# Tuning a minibinder against a Gcp-like domain

The target was a Gcp-like domain-containing protein from the Patescibacteria group, and the sequence used may be a single domain of it.

Target sequence: MKALAILAQDINRLTVGWVEDGGLVRETEFASGPESCLSSIDRFLKEQGRSIDEAEAVLVVNGPGAFTAIRASTTLANAIAFARSIPVHTAENPTRLPLRELVAAGAFRPGNGYAVPVYDRPPHITLPKRV

Starting minibinder, 94 residues: QKTFDEKIEEEGASEEEIEEINELKDEIAIMISNPKEKEKYIKKIKELKKEKPELFKKYFNVEDPEEPIKKFFASAKKGKLNLDNLEKLLKIFQ

Predicted structure:
Amino acid sequence: MKALAILAQDINRLTVGWVEDGGLVRETEFASGPESCLSSIDRFLKEQGRSIDEAEAVLVVNGPGAFTAIRASTTLANAIAFARSIPVHTAENPTRLPLRELVAAGAFRPGNGYAVPVYDRPPHITLPKRV
Amino acid sequence: QKTFDEKIEEEGASEEEIEEINELKDEIAIMISNPKEKEKYIKKIKELKKEKPELFKKYFNVEDPEEPIKKFFASAKKGKLNLDNLEKLLKIFQ
Repeated sequence: MKALAILAQDINRLTVGWVEDGGLVRETEFASGPESCLSSIDRFLKEQGRSIDEAEAVLVVNGPGAFTAIRASTTLANAIAFARSIPVHTAENPTRLPLRELVAAGAFRPGNGYAVPVYDRPPHITLPKRV
Repeated sequence: QKTFDEKIEEEGASEEEIEEINELKDEIAIMISNPKEKEKYIKKIKELKKEKPELFKKYFNVEDPEEPIKKFFASAKKGKLNLDNLEKLLKIFQ
């Protein structure tokens, strides 16, 4: 099984990996924000002579993490999976393990068939509230 | 361009309004896997833009989020991943 792996828990860092038969073939860490997630993935694949069409599954860390980073990466995973009719597998990564360790541990699970974002904090924290 | 993370630290919207916006963005993110719900979420986006235009303007990075959503589904139904449409879709979440 050929899979694209995506780990973006912070707004300034993205790790992209290529996984074959449960083994990490290659990974690259980009100093990228959420606005560059898709272009970084495209560059990662092109440098290996691959296209996004070769993925038979998408592996994504669904959190916890920053709102924009997690939402962008989970939406991208869900969109690729929908358009290509391939599964999404997810892993929560609260201890911030590197992608290599998540893949080696078999951390990515099929779940509900799509990624649900998990964030470091509630959408808003206003203290004190309106008083 | 400020991210959602940065915008929620600014004064201007209530906790309830920020939660409403975040929930809508999450519903859109999940909706990609369930096209039967597409029209429900497009309706919610239109209602927000009509009822709270300044809130919409601050927290959505596109003037018309409906267009990138519809374009994504149109190409995806043909088994095609259009990267330009996908990039525009992802801007909704920033």

The site centred on a helical stretch of the target from F67 to R84, together with L38, I52 and loops containing E35 and Y114 through T126. In the starting design, the binder's N-terminus and helix 1 met target F67 and T68, while helix 2 ran past R71, Y114 and H124. Helix 5 faced target F82, and helix 6 lay along L38, T75 and L76.

Every structure and outcome here was computed, and none was measured. Each variant was made from, and compared with, the best design so far, called the incumbent. Mutations always refer to the binder.

## I32L

I32L left the ranking essentially unchanged. The isoleucine in helix 2 had rested against target N78 and A79, whereas leucine only grazed T75, A79 and F82. Binder A29 gained contact with target T75, perhaps offsetting the looser fit. The starting design remained the incumbent.

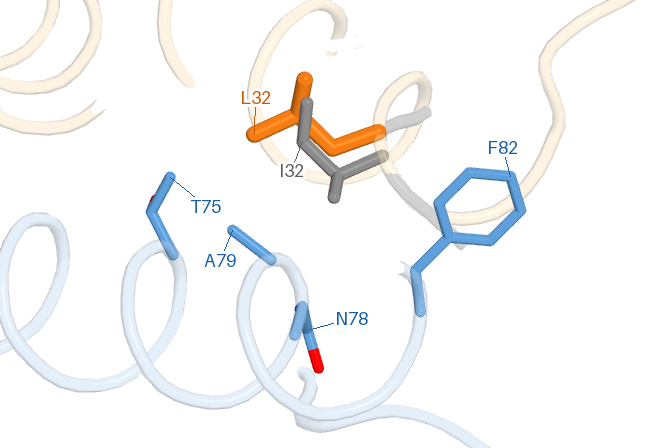
I32L near target T75, N78, A79 and F82, with the old side chain gray, the new one orange and target residues blue. These views use one predicted model apiece and draw its polar contacts as dashes; the discussion ignores those that don't recur across predictions.

## F4Q, A76D and L81S

With F4Q, A76D and L81S together, predicted affinity fell sharply, and the variant was dropped. Binder F4 had lain against target F67, A76 against F82 and A83, and L81 against I52, I80 and A83. The variant could not be placed reliably on the target. Making these nonpolar contacts polar or charged probably removed much of the buried hydrophobic surface, though each mutation's share is unknown.

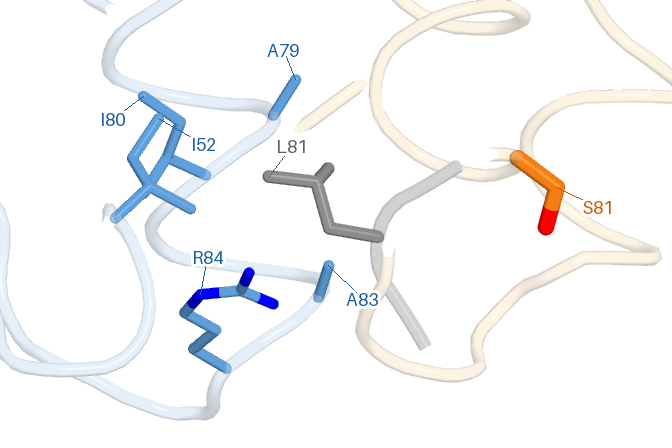
L81S near target I52, A79, I80, A83 and R84, with the variant overlaid on the earlier design's pose.

## Q94L

Q94L ranked better and became the incumbent. The C-terminal glutamine had touched only target E35, while leucine also reached P34 and T68. A proline ring and a threonine methyl group both offer nonpolar surface, which leucine probably covered more effectively.

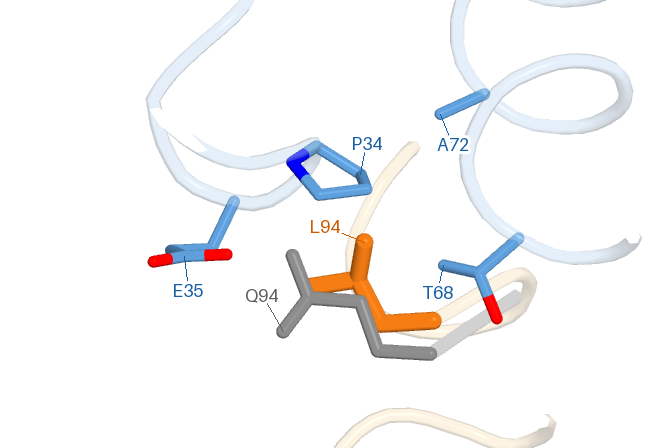
Q94L among target P34, E35, T68 and A72.

## D5L

Predicted affinity decreased with D5L, so the incumbent stayed. The aspartate in helix 1 had hydrogen-bonded to the backbone of target F67 and T68 and to the T68 side chain. Leucine cannot make those bonds and found no lasting contact, while binder T3, F4 and I8 lost contacts too. Because backbone amides at the start of a helix welcome a carboxylate, D5 may have anchored this whole segment.

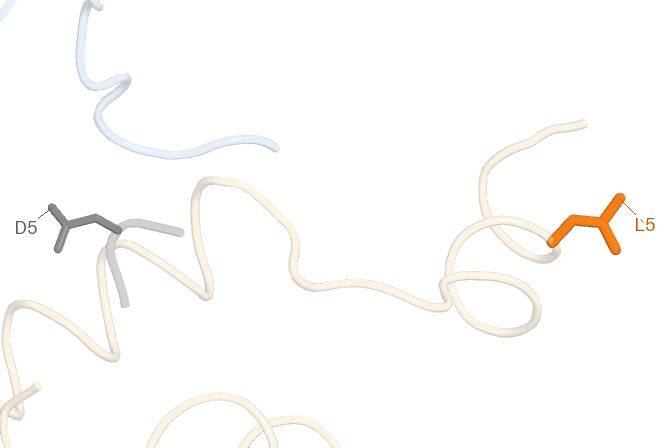
D5L with the old binder overlaid on the new pose and no target residue near enough to draw.

## E6D, L86F and L94M

The combination of E6D, L86F and L94M ranked far worse and was discarded. Position 6 stayed clear of the target. F86 kept the leucine's contacts with target L38 and L76 and added T75 and A79, but binder L90 lost T75 and L76. M94 retained only target E35. The larger ring may have crowded its neighbour while the terminus loosened, although the variant could not separate these effects.

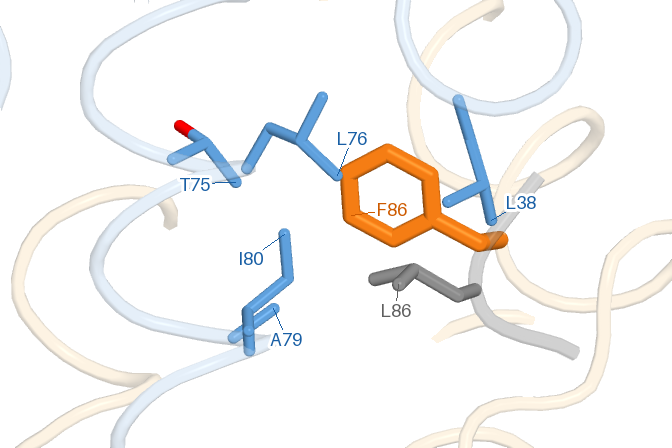
L86F among target L38, T75, L76, A79 and I80.

## E6P, L83V and E87D

E6P, L83V and E87D lowered predicted affinity and were not kept. Valine still met target L38, and position 87 still only brushed E35 and L38. The losses came at the other end of the binder, where T3, F4 and D5 gave up contacts with target F67 and T68. Proline lacks a backbone amide hydrogen and may have disturbed helix 1, but it was not tested alone.

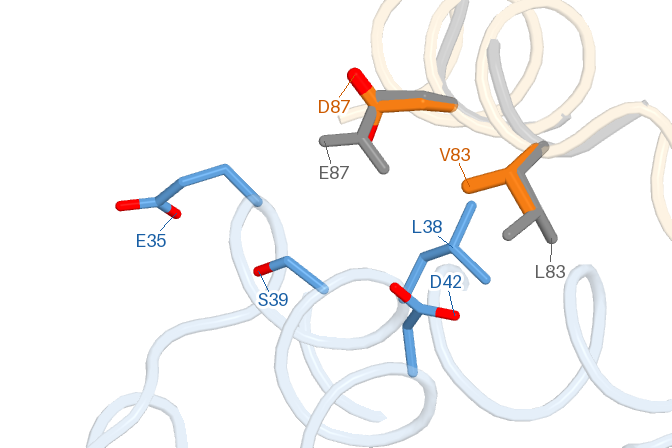
L83V and E87D near target E35, L38, S39 and D42.

## I28F, L83V and L90V

Combining I28F, L83V and L90V made little difference to predicted affinity, and the incumbent held. F28 reached target T75, which the isoleucine had not, and V83 maintained contact with L38. The shorter V90 kept target L76 but lost L38 and T75, while binder F93 lost its packing against R71 and T75. Gains and losses may have cancelled.

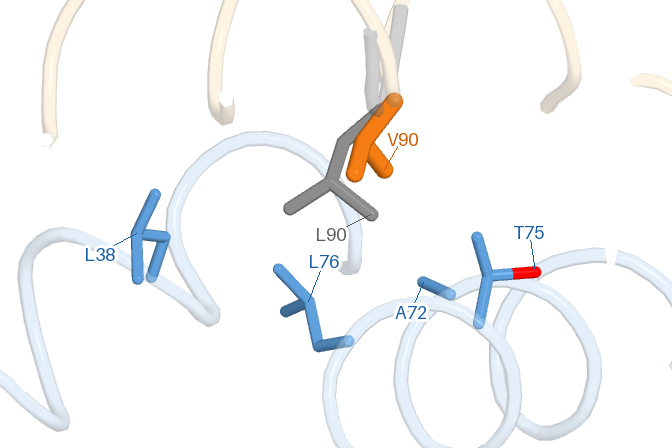
L90V near target L38, A72, T75 and L76.

## I30L

The I30L variant ranked better and took over as incumbent. Both side chains lay against target Y114. Elsewhere, binder N22 gained target P123 and binder I32 lost N78, a trade that does not clearly explain the result. Leucine suits helices better than the beta-branched isoleucine, which may have helped helix 2 settle.

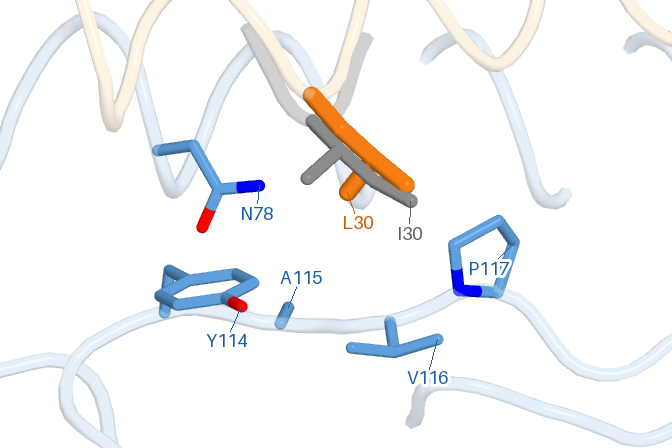
I30L beside target N78, Y114, A115, V116 and P117.

## L94G

Predicted affinity went down with L94G, and leucine was retained. Glycine gave up the contacts with target P34 and E35 and only skimmed T68. Together with the earlier comparison to glutamine, this suggested that the terminus benefited from a nonpolar side chain able to span that patch.

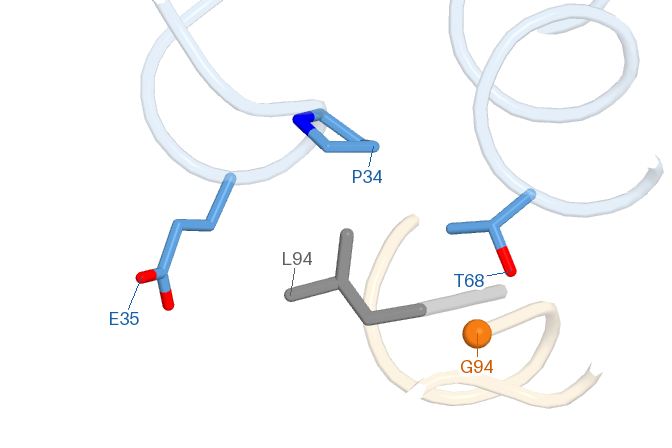
L94G beside target P34, E35 and T68.

## T3H

T3H ranked worse, leaving the incumbent in place. Threonine had sat against target T68, but histidine made no persistent contact. Binder F4 and D5 also lost hydrogen bonds at target F67 and T68. Threonine often caps the start of a helix, so the bulkier histidine may have upset the geometry that presented those neighbours.

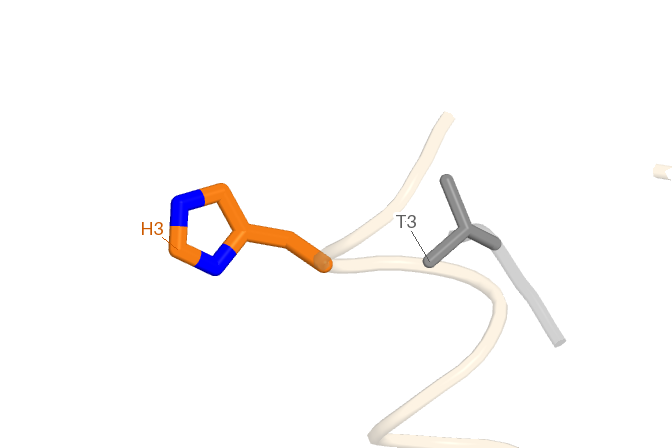
T3H with the old binder overlaid on the new pose and no target residue within drawing distance.

## L30P

Introducing L30P decreased predicted affinity, and it was set aside. Proline still touched target Y114, yet binder D5 and I8 lost contacts with target F67, and binder E9 lost a salt bridge to R121. Proline within helix 2 probably distorted the backbone, with effects reaching helix 1. Isoleucine, leucine and proline all reached the tyrosine, so their order may reflect how well each supports a helix.

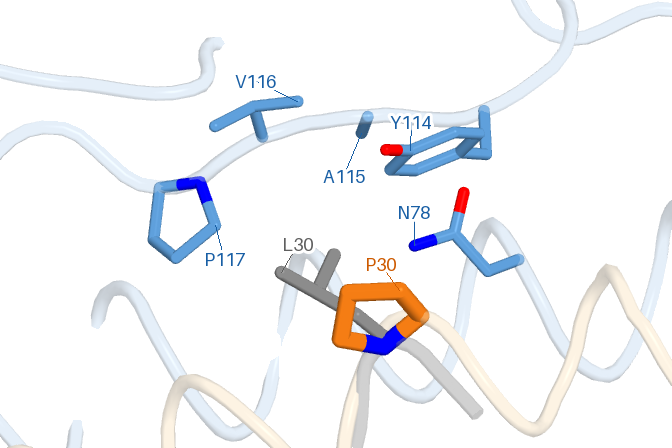
L30P beside target N78, Y114, A115, V116 and P117.

## L90F

L90F ranked below the incumbent and was rejected. Leucine had nestled against target T75 and L76, whereas phenylalanine met C37 and A72 instead. Binder N22 also lost target P123, and binder F72 lost A83. The ring may have been too large for the leucine's place between helix 6 and the target.

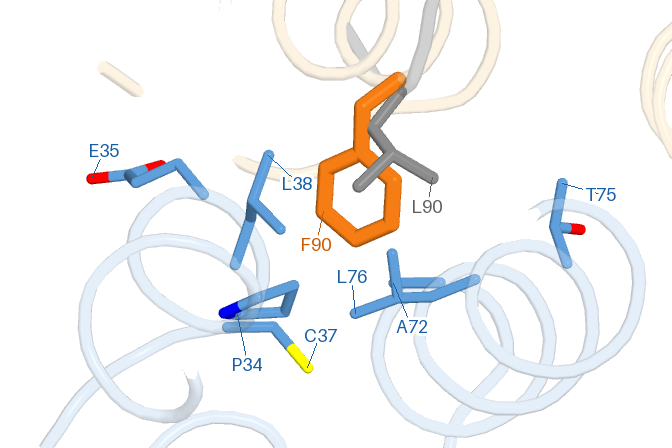
L90F among target P34, E35, C37, L38, A72, T75 and L76.

## D5F, K80M and L81Y

A large decrease in predicted affinity followed D5F, K80M and L81Y, so none was carried forward. F5 touched target F67 but lacked the aspartate's hydrogen bonds, and binder T3, F4 and I8 lost contacts, as they had with D5L. Position 80 remained marginal. Y81 kept target I52 but exchanged I80 for A83 and R84. Losing D5 was probably part of the cost, and the tyrosine may have added to it.

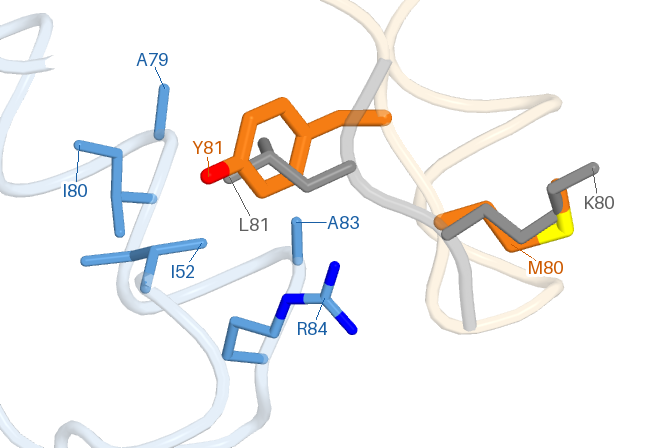
L81Y and K80M near target I52, A79, I80, A83 and R84.

## F4L, A76D and G79S

The variant carrying F4L, A76D and G79S ranked much worse and was abandoned. Its pose shifted: L4 lost the phenylalanine's hold on target F67 and T68, D76 left F82 and A83, and S79 only grazed R84. Both variants containing A76D fared very poorly, consistent with the cost of placing charge against nonpolar surface. Both also replaced binder F4, however, so neither mutation could be singled out.

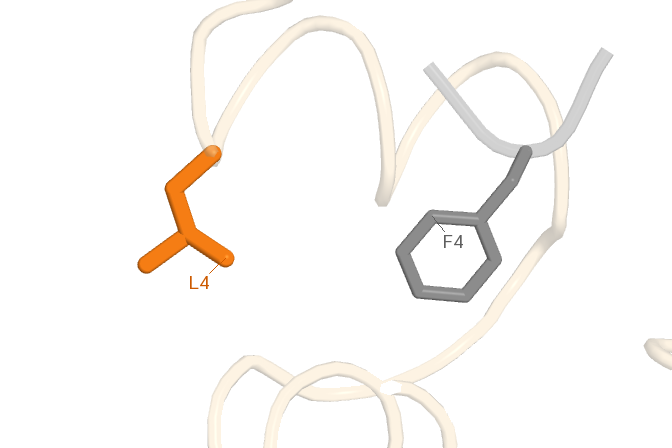
F4L with the old binder overlaid on the new pose and no target residue close enough to show.

## E19Q, P35A and L83V

E19Q, P35A and L83V together ranked worse, and the incumbent stood. Q19 lost the glutamate's faint contact with target P123 and H124, A35 still met F82, and V83 sat against L38. Binder N22, F72 and L81 lost target P123, A83 and I52, respectively. These scattered changes pointed to no single cause.

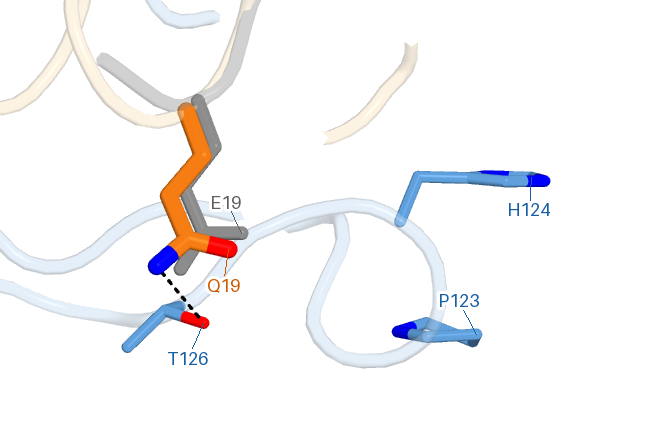
E19Q near target P123, H124 and T126.

## E23K, A29S and E87Q

Predicted affinity increased with E23K, A29S and E87Q, making this variant the incumbent. Position 23 had no stable target contact before or after. S29 kept the alanine's contact with target T75 and added a hydrogen bond to it. Q87, whose amide can donate a hydrogen bond where glutamate cannot, engaged the backbone of target E35, a residue it had previously only brushed. Either bond may have helped, as may the removal of negative charge near E35.

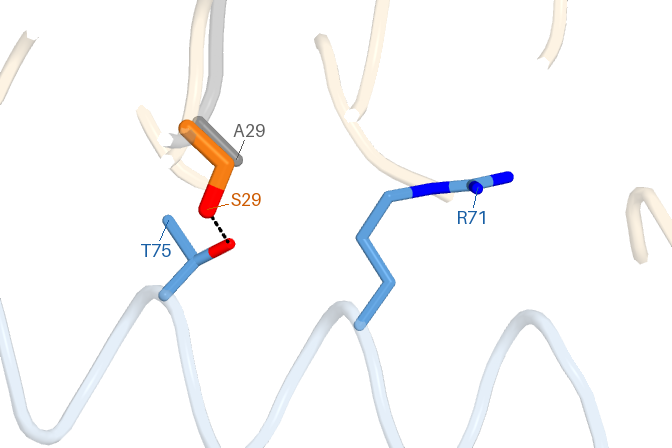
A29S beside target R71 and T75.

## I18L, S29L and L90V

I18L, S29L and L90V ranked better, and all were kept. L18 left target H124 and only skimmed P123 and T126. L29 gave up the serine's hydrogen bond but reached target R71 and P117 as well as T75, while V90 added L76 to its contact with A72. Binder N22 gained hydrogen bonds with target R71 and P123, and binder K25 no longer held its positive charge close to R71. Fuller nonpolar packing at position 29 is a plausible contributor, but no mutation was isolated, and L90V had earlier appeared in a variant that changed little.

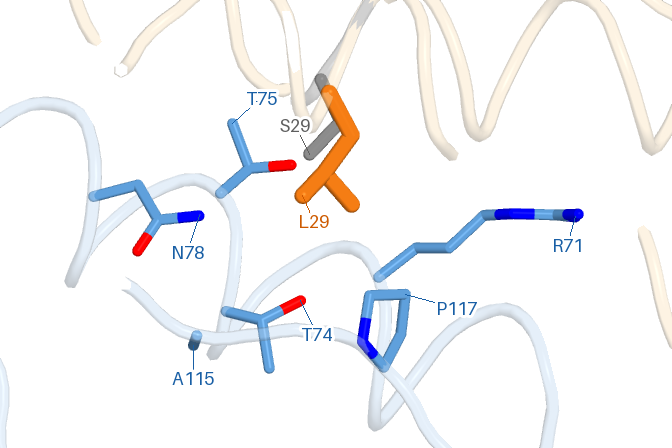
S29L among target R71, T74, T75, N78, A115 and P117.

## The resulting design

That last variant was the best overall, ranking far better than the start with a confidently predicted interface. It carried I18L, E23K, A29L, I30L, E87Q, L90V and Q94L.

Final sequence: QKTFDEKIEEEGASEEELEEINKLKDEILLMISNPKEKEKYIKKIKELKKEKPELFKKYFNVEDPEEPIKKFFASAKKGKLNLDNLQKLVKIFL

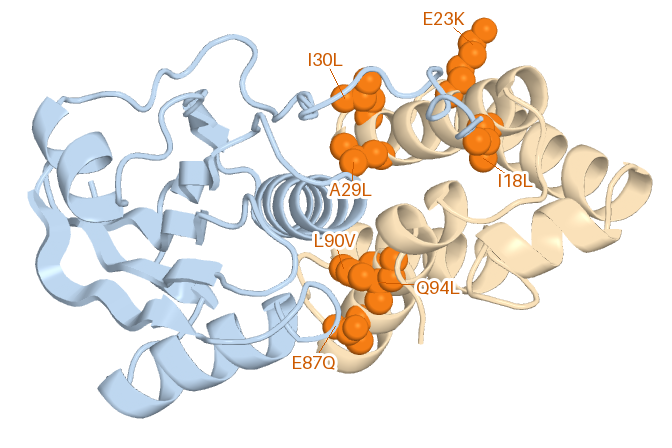
The final complex, with the target pale blue, the binder pale orange and side chains that differ from the start as orange spheres.

## What this target wants from a binder

At target F67 and T68, the predictions favored a precise polar anchor: aspartate at binder position 5, preceded by threonine at 3. Binder F4 and I8 covered target F67, and no variant replacing F4 did well. Along helix 2, the preferred design met target R71 with binder N22 and D26, and target R121 with E9, although these positions were never varied. It placed leucine at 29 against target T75 and P117, and a helix-friendly leucine at 30 against Y114.

Elsewhere the predictions favored nonpolar side chains of fitting size. Binder F72, F73 and A76 covered target F82, L81 lay against I52 and I80, and L86 and a leucine or valine at 90 met L76. Leucine at 94 suited target P34 and T68, while glutamine at 87 offered a hydrogen bond to the E35 backbone.

The predictions argued against hydrophobic replacements for binder D5, histidine at 3, proline at 30, phenylalanine at 90 and glycine at 94. With less certainty, because these came only in combinations, they also disfavored proline at 6, charge at 76, serine or tyrosine at 81 and phenylalanine at 86.